# Shaping a minibinder against a response regulator domain

The target was a response regulatory domain-containing protein from Chloroflexota.

Target sequence: MNLTFITNHKGEAEPLKANTMAKILFIDDDTHTLSLMEQIALILGHSAILCPTAKDAMRMALETLPDLIMLDIHMQELNGFDVVKHLRNDEITMKTPIIILSASEPDFETEKAISVGADGFLPKPLTIRDLETVVAKFNI

Starting binder, 68 residues: PSRGERRRRARLRRLINKLSADLPAAMAAIERALASGKLGRASARRERRTHGAHMENYRQLQRMKAKL

Predicted structure:
């Protein structure tokens, strides 16, 4: 019997775990995008917490303790990179997986997202396949 | 069908309908980007990715709906 493996960000092979319900925090100031991402999460059997402002991101992460944070990098009032830095500086949230979502090309923005402590980068719009892959990758 | 199955079916139908509206909008954005000639090439590539992602979601949801 062959086990299916997913390499984590540390380069270690991990067995694919059975699907469980995850609590996913979506941070994006575009309500159309939040609505799409919420529906994708619900279709896959996850719960979604929607954060339409960067200012509330830290508070909502601490209050809800999500299993995964999906964060738009291009928000109006706060740079999404600053949100990542704040999350990484708090003992409660510092290990929570963070995936950056962006409409930008993956070249330069991919390196920048990793440099601020994000665990990965995906283009918008979010797809069902990409969410399945991320959930499996982090054993959520 | 159970109450949970009915809610899932309704959710699938609503999301399929939402994407049915998003697909023509993405196609129009591609057309606008291409009308800009060489200056619109990067924008056209981005809009094609958007359309591709919406189409992928649409096809996946149709497959999920067919299994119900």
């Amino acid at each position: 019997m062959n086990l299916t493996f997913i390499t984590n960000h540390k380069g270690e092979a991990e067995p694919l775990k059975a699907n469980t319900m995850a609590k996913i925090l979506f941070i994006d100031d575009d309500t159309h995008t939040l609505s799409l991402m919420e529906q994708i999460a619900l279709i896959l059997g996850h719960s979604a917490i929607l954060c339409p402002t960067a200012k509330d991101a830290m508070r909502m992460a601490l209050e809800t303790l999500p299993d995964l944070i999906m964060l738009d990098i291009h928000m109006q009032e706060l740079n999404g990179f600053d949100v990542v830095k704040h999350l990484r500086n708090d003992e409660i949230t510092m290990k929570t997986p963070i995936i950056i979502l962006s409409a930008s090309e993956p070249d330069f923005e991919t390196e920048k997202a990793i440099s601020v402590g994000a665990d990965g980068f995906l283009p918008k719009p979010l797809t069902i396949r990409d969410l399945e892959t991320v959930v499996a990758k982090f054993n959520i | 069908p159970s109450r949970g199955e009915r809610r899932r079916r309704a959710r699938l139908r609503r999301l399929i309908n939402k994407l049915s509206a998003d697909l023509p909008a993405a196609m129009a954005a591609i057309e606008r980007a291409l009308a800009s000639g060489k200056l619109g090439r990067a924008s056209a590539r981005r809009e094609r990715r958007t359309h591709g992602a919406h189409m992928e979601n649409y096809r996946q949801l149709q497959r999920m709906k067919a299994k119900l």

The target site combined a largely hydrophobic helical surface (L36, Q39, I40, L42, I43) with a loop running into another helix (P125 to R129) and a neighbouring loop (A103 to E105). Binder helix 1 lay against the helical surface, while helix 2 ran past target P125 toward I128 and I43. All structures and outcomes here came from computed predictions, not experiments.

Each trial mutated the parent, meaning the best binder so far, and was compared with it.

## Trial 1: R11E and N57S

Relative to the parent, R11E with N57S greatly weakened the predicted association. Binder R11 had rested on target L42, and binder N57 had hydrogen-bonded to the backbone of target L126 and I128. Serine may have been too short to reach, but no reliable pose emerged, and the charge reversal could also have mattered.

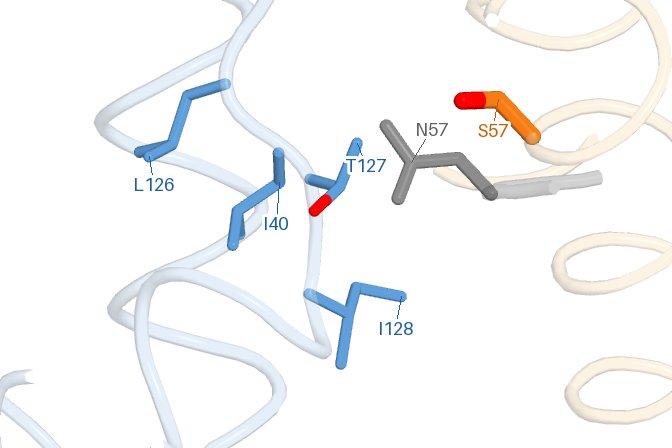
N57S laid onto the parent's pose, with the old side chain gray, the new one orange and target I40, L126, T127 and I128 blue. Each close-up shows one of several predicted models, with close polar atoms joined by dashes; the discussion ignores those that don't recur across predictions.

## Trial 2: L61Y

L61Y appeared to compromise predicted binding severely. Binder L61 had bridged target I43 and I128, whereas tyrosine touched only I128. The binder shifted, and helix 1 gained packing on target Q39 and I43 while binder R11 and K18 lost their contacts. The ring was probably too bulky for the original fit.

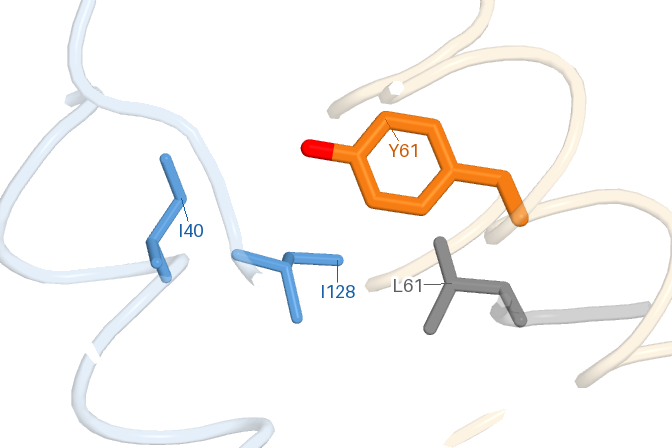
L61Y near target I40 and I128, with the parent laid onto the new pose.

## Trial 3: L61K

L61K pushed predicted binding sharply downward. The variant could not be placed reliably, plausibly because lysine brought a charge where leucine had met the nonpolar target residues I43 and I128.

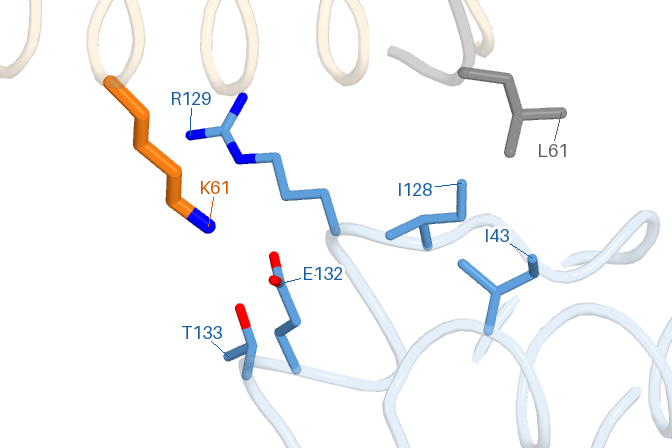
L61K laid onto the parent's pose, near target I43, I128 and R129.

## Trial 4: N57D and L61Q

N57D with L61Q seemed to hurt modelled binding badly, leaving no dependable pose. Aspartate lacks the amide donor that asparagine could offer the target backbone, and glutamine put a polar group by target I43 and I128. Either could have been responsible.

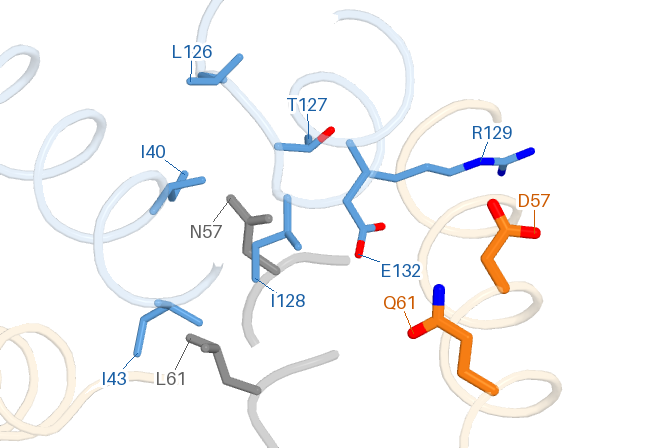
N57D and L61Q laid onto the parent's pose, near target I43, L126 and I128.

## Trial 5: E56M and L61Y

E56M with L61Y looked very harmful to predicted binding. Binder E56 had leaned on target T127, and the new contacts were uncertain. Methionine evidently did not rescue the tyrosine, which had already fared poorly alone.

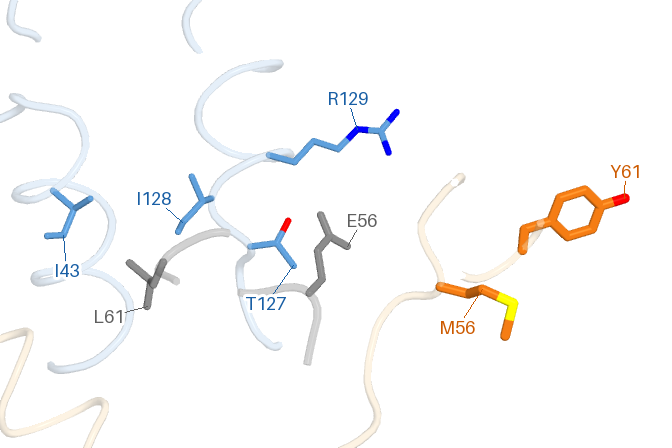
E56M and L61Y laid onto the parent's pose, near target I43, T127 and I128.

## Trial 6: N57I and K67A

Predicted binding by the N57I, K67A variant surpassed that of the parent, and both mutations were carried forward. Isoleucine gave up the backbone hydrogen bonds and packed against target T127 and I128. Binder position 67 made no lasting contact before or after.

On helix 1, L15 moved from target Q39 to L42 and I43, and binder L19 reached target L36. Binder R11 left target L42, and binder K18 lost its bond to target H32. More hydrophobic packing may have helped, but neither mutation was tested alone.

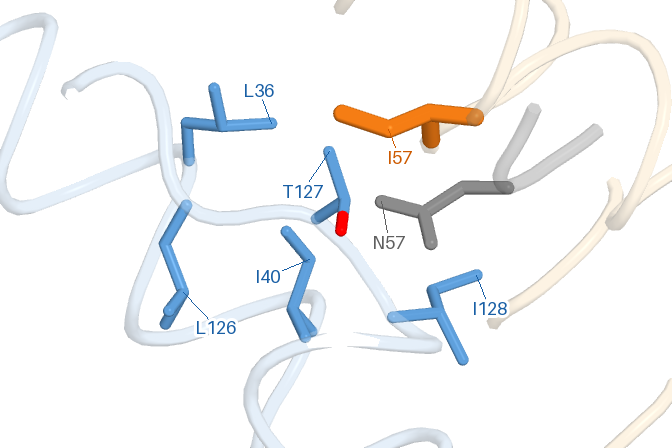
N57I near target L36, T127 and I128, with the parent laid onto the new pose.

## Trial 7: I57V and R63Y

Relative to the new parent, I57V with R63Y greatly weakened the computed association. Tyrosine removed a positive charge near target R129, which might have eased repulsion, while valine shortened the side chain touching target T127 and I128. The pose was uncertain, and the effects could not be separated.

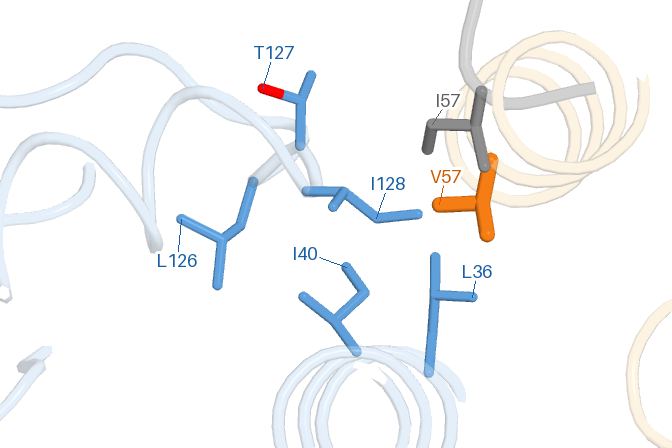
I57V beside target L36, T127 and I128.

## Trial 8: R8L and Q60H

R8L with Q60H appeared to compromise predicted binding heavily, and no trustworthy pose resulted. Binder R8 had made no steady contact, whereas binder Q60 had lain against target I128. That made the rigid histidine ring the likelier cause, though an unproven one.

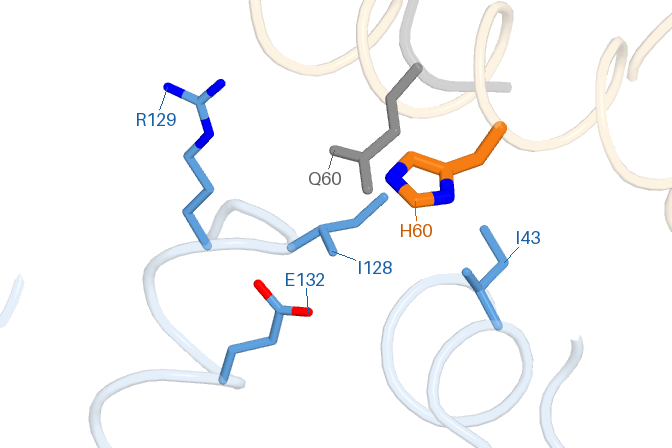
Q60H beside target I43, I128 and R129.

## Trial 9: R49F and T50A

R49F with T50A drove modelled binding far downward. Binder R49 had only grazed target A103, P123 and K124, while binder T50 had sat against target P125. Alanine may have lost that packing, or phenylalanine may have fitted the loops poorly; no clear pose was available to decide.

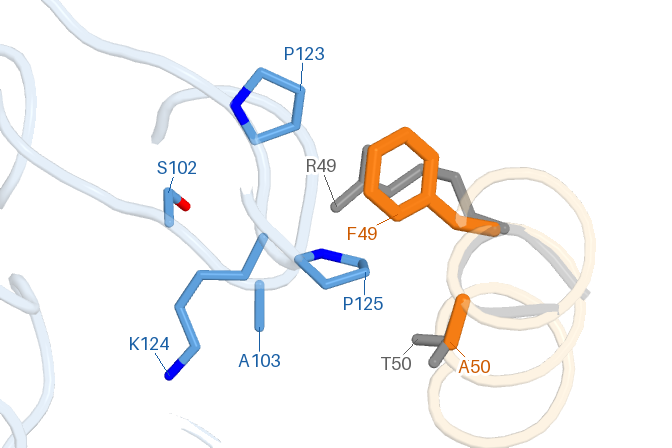
R49F and T50A laid onto the parent's pose, near target A103, K124 and P125.

## Trial 10: Q60R

Q60R seemed to hurt predicted binding greatly. Glutamine had packed against target I128, and the variant had no convincing placement. Arginine's extra length, or its charge near target R129, may have been unfavourable.

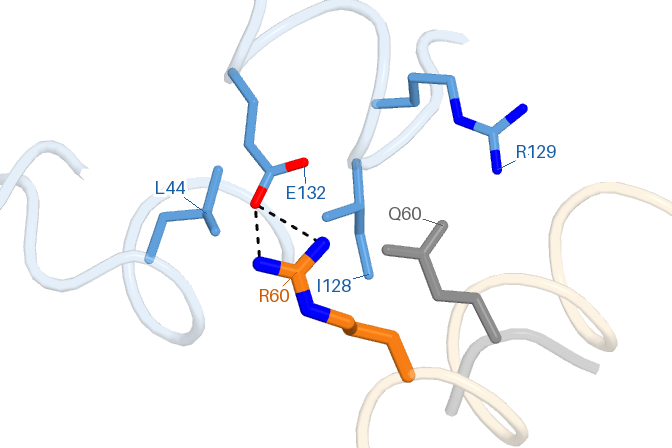
Q60R beside target I128, R129 and E132.

## Trial 11: L15R

L15R looked harmful to predicted binding, though less so than the earlier losses. Like leucine, arginine packed against target L42 and I43 from helix 1. Its aliphatic stem probably stood in for leucine, at the cost of a charge beside a hydrophobic patch.

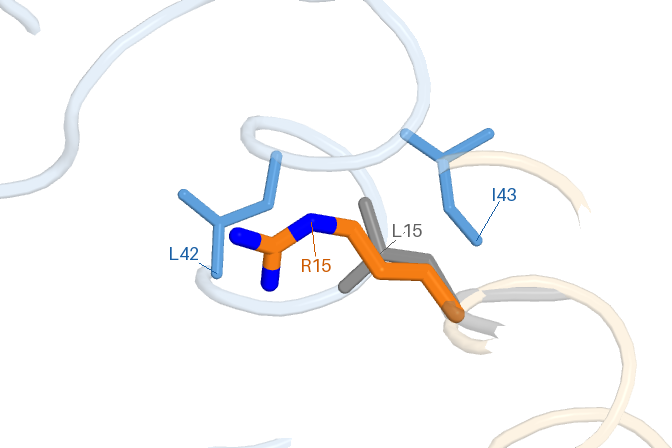
L15R beside target L42 and I43.

## Trial 12: R46Q and A53Q

Computed binding by the R46Q, A53Q variant trailed far behind that of the parent. Binder R46 had touched target A103, and binder A53 had nestled against target P125. Glutamine may have crowded the proline, but the mutations came together and gave no reliable pose.

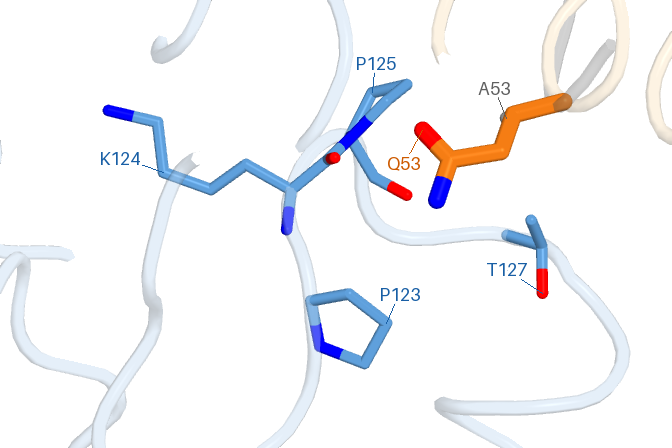
A53Q laid onto the parent's pose, near target K124, P125 and T127.

## Trial 13: L15I and I16N

Relative to the parent, L15I with I16N greatly weakened the predicted association. Binder L15 had covered target L42 and I43, and binder I16 had brushed the latter. The variant adopted a different pose, in which neither position held a steady contact. Altered branching or added polarity may have disrupted this face of helix 1.

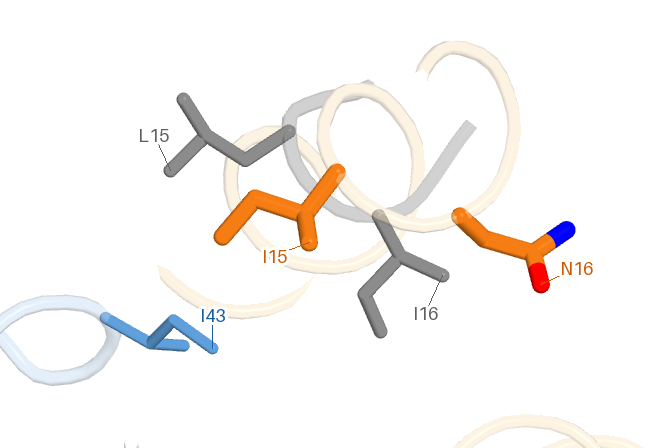
L15I and I16N with target I43, the parent laid onto the new pose.

## Trial 14: K18F and R49M

K18F with R49M appeared to compromise modelled binding severely, leaving the pose uncertain. Binder K18 had only skimmed target Q39, as binder R49 had the target loops. Both mutations exchanged a charge for a hydrophobic group, but such faint contacts did not explain the loss.

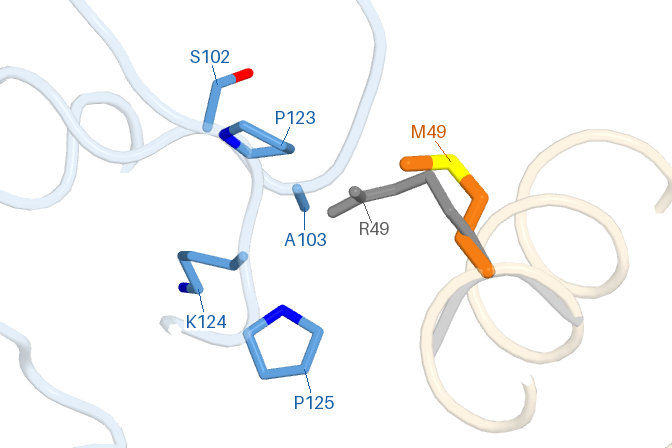
R49M laid onto the parent's pose, near target A103, P123 and K124.

## Trial 15: D22E

D22E pushed predicted binding upward and was carried forward. On helix 1, aspartate had scarcely reached target Q39, whereas glutamate hydrogen-bonded to it. The extra methylene probably brought the same carboxylate within range of the target's amide.

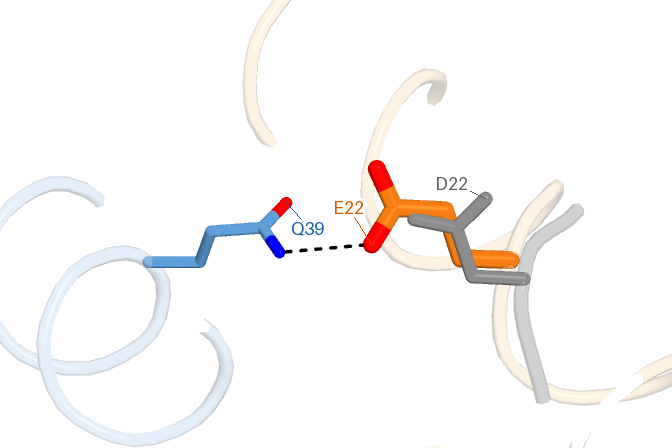
D22E beside target Q39.

## Trial 16: S43R and I57N

S43R with I57N seemed to help predicted binding, and both were kept. Binder I57 had been packing against target L36, T127 and I128. Asparagine retained the T127 contact and restored hydrogen bonding to the backbone of target L126 and I128. Binder position 43 made no steady contact in either form.

Target R129 lost both its salt bridge to binder E56 and its proximity to the like-charged binder R63. Swaps at binder position 57 had now accompanied gains in both directions, always with a second mutation, so neither residue was shown to be superior.

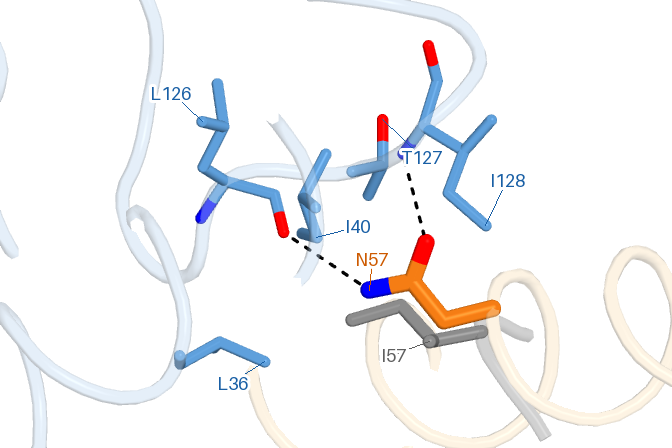
I57N beside target L36, L126, T127 and I128.

## The final design and what the predictions favoured

The best design came from trial 16 and was predicted to bind far better than the start, from which it differed by D22E, S43R and K67A.

Final sequence: PSRGERRRRARLRRLINKLSAELPAAMAAIERALASGKLGRARARRERRTHGAHMENYRQLQRMKAAL

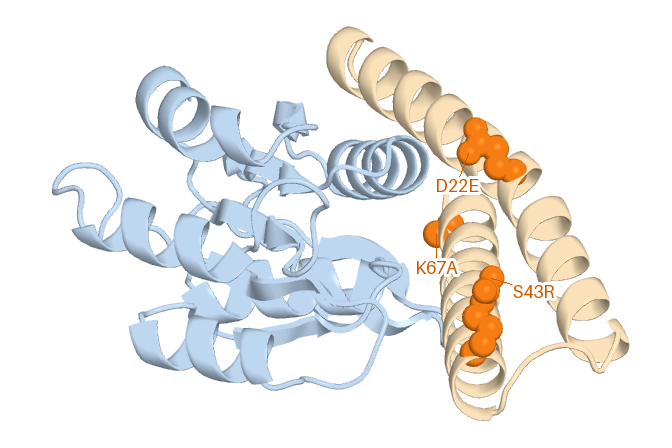
The final complex, with the target pale blue, the binder pale orange and side chains that differ from the start as orange spheres.

The predictions favoured a hydrophobic centre, with binder L12, L15, L19, L61 and M64 gathered around target I43. Leucine was preferred at binder position 15, which also covered target L42, and at 61, which also reached target I128. Binder T50, A53 and H54 lay against target P125, binder E56 against T127, and neutral binder Q60 against I128.

Around that centre, the predictions favoured polar groups able to reach a partner. Binder K18 and E22 bonded to target Q39, and D22E was the only gain traced to a single mutation. Binder position 57 accepted either asparagine for backbone bonding or isoleucine for packing.

The clearest things to avoid were a positive charge at binder positions 15, 60 or 61 and a bulky tyrosine at 61. Serine, aspartate or valine at 57, and changes facing target P125, were disfavoured only within paired mutations, so they remained weaker warnings.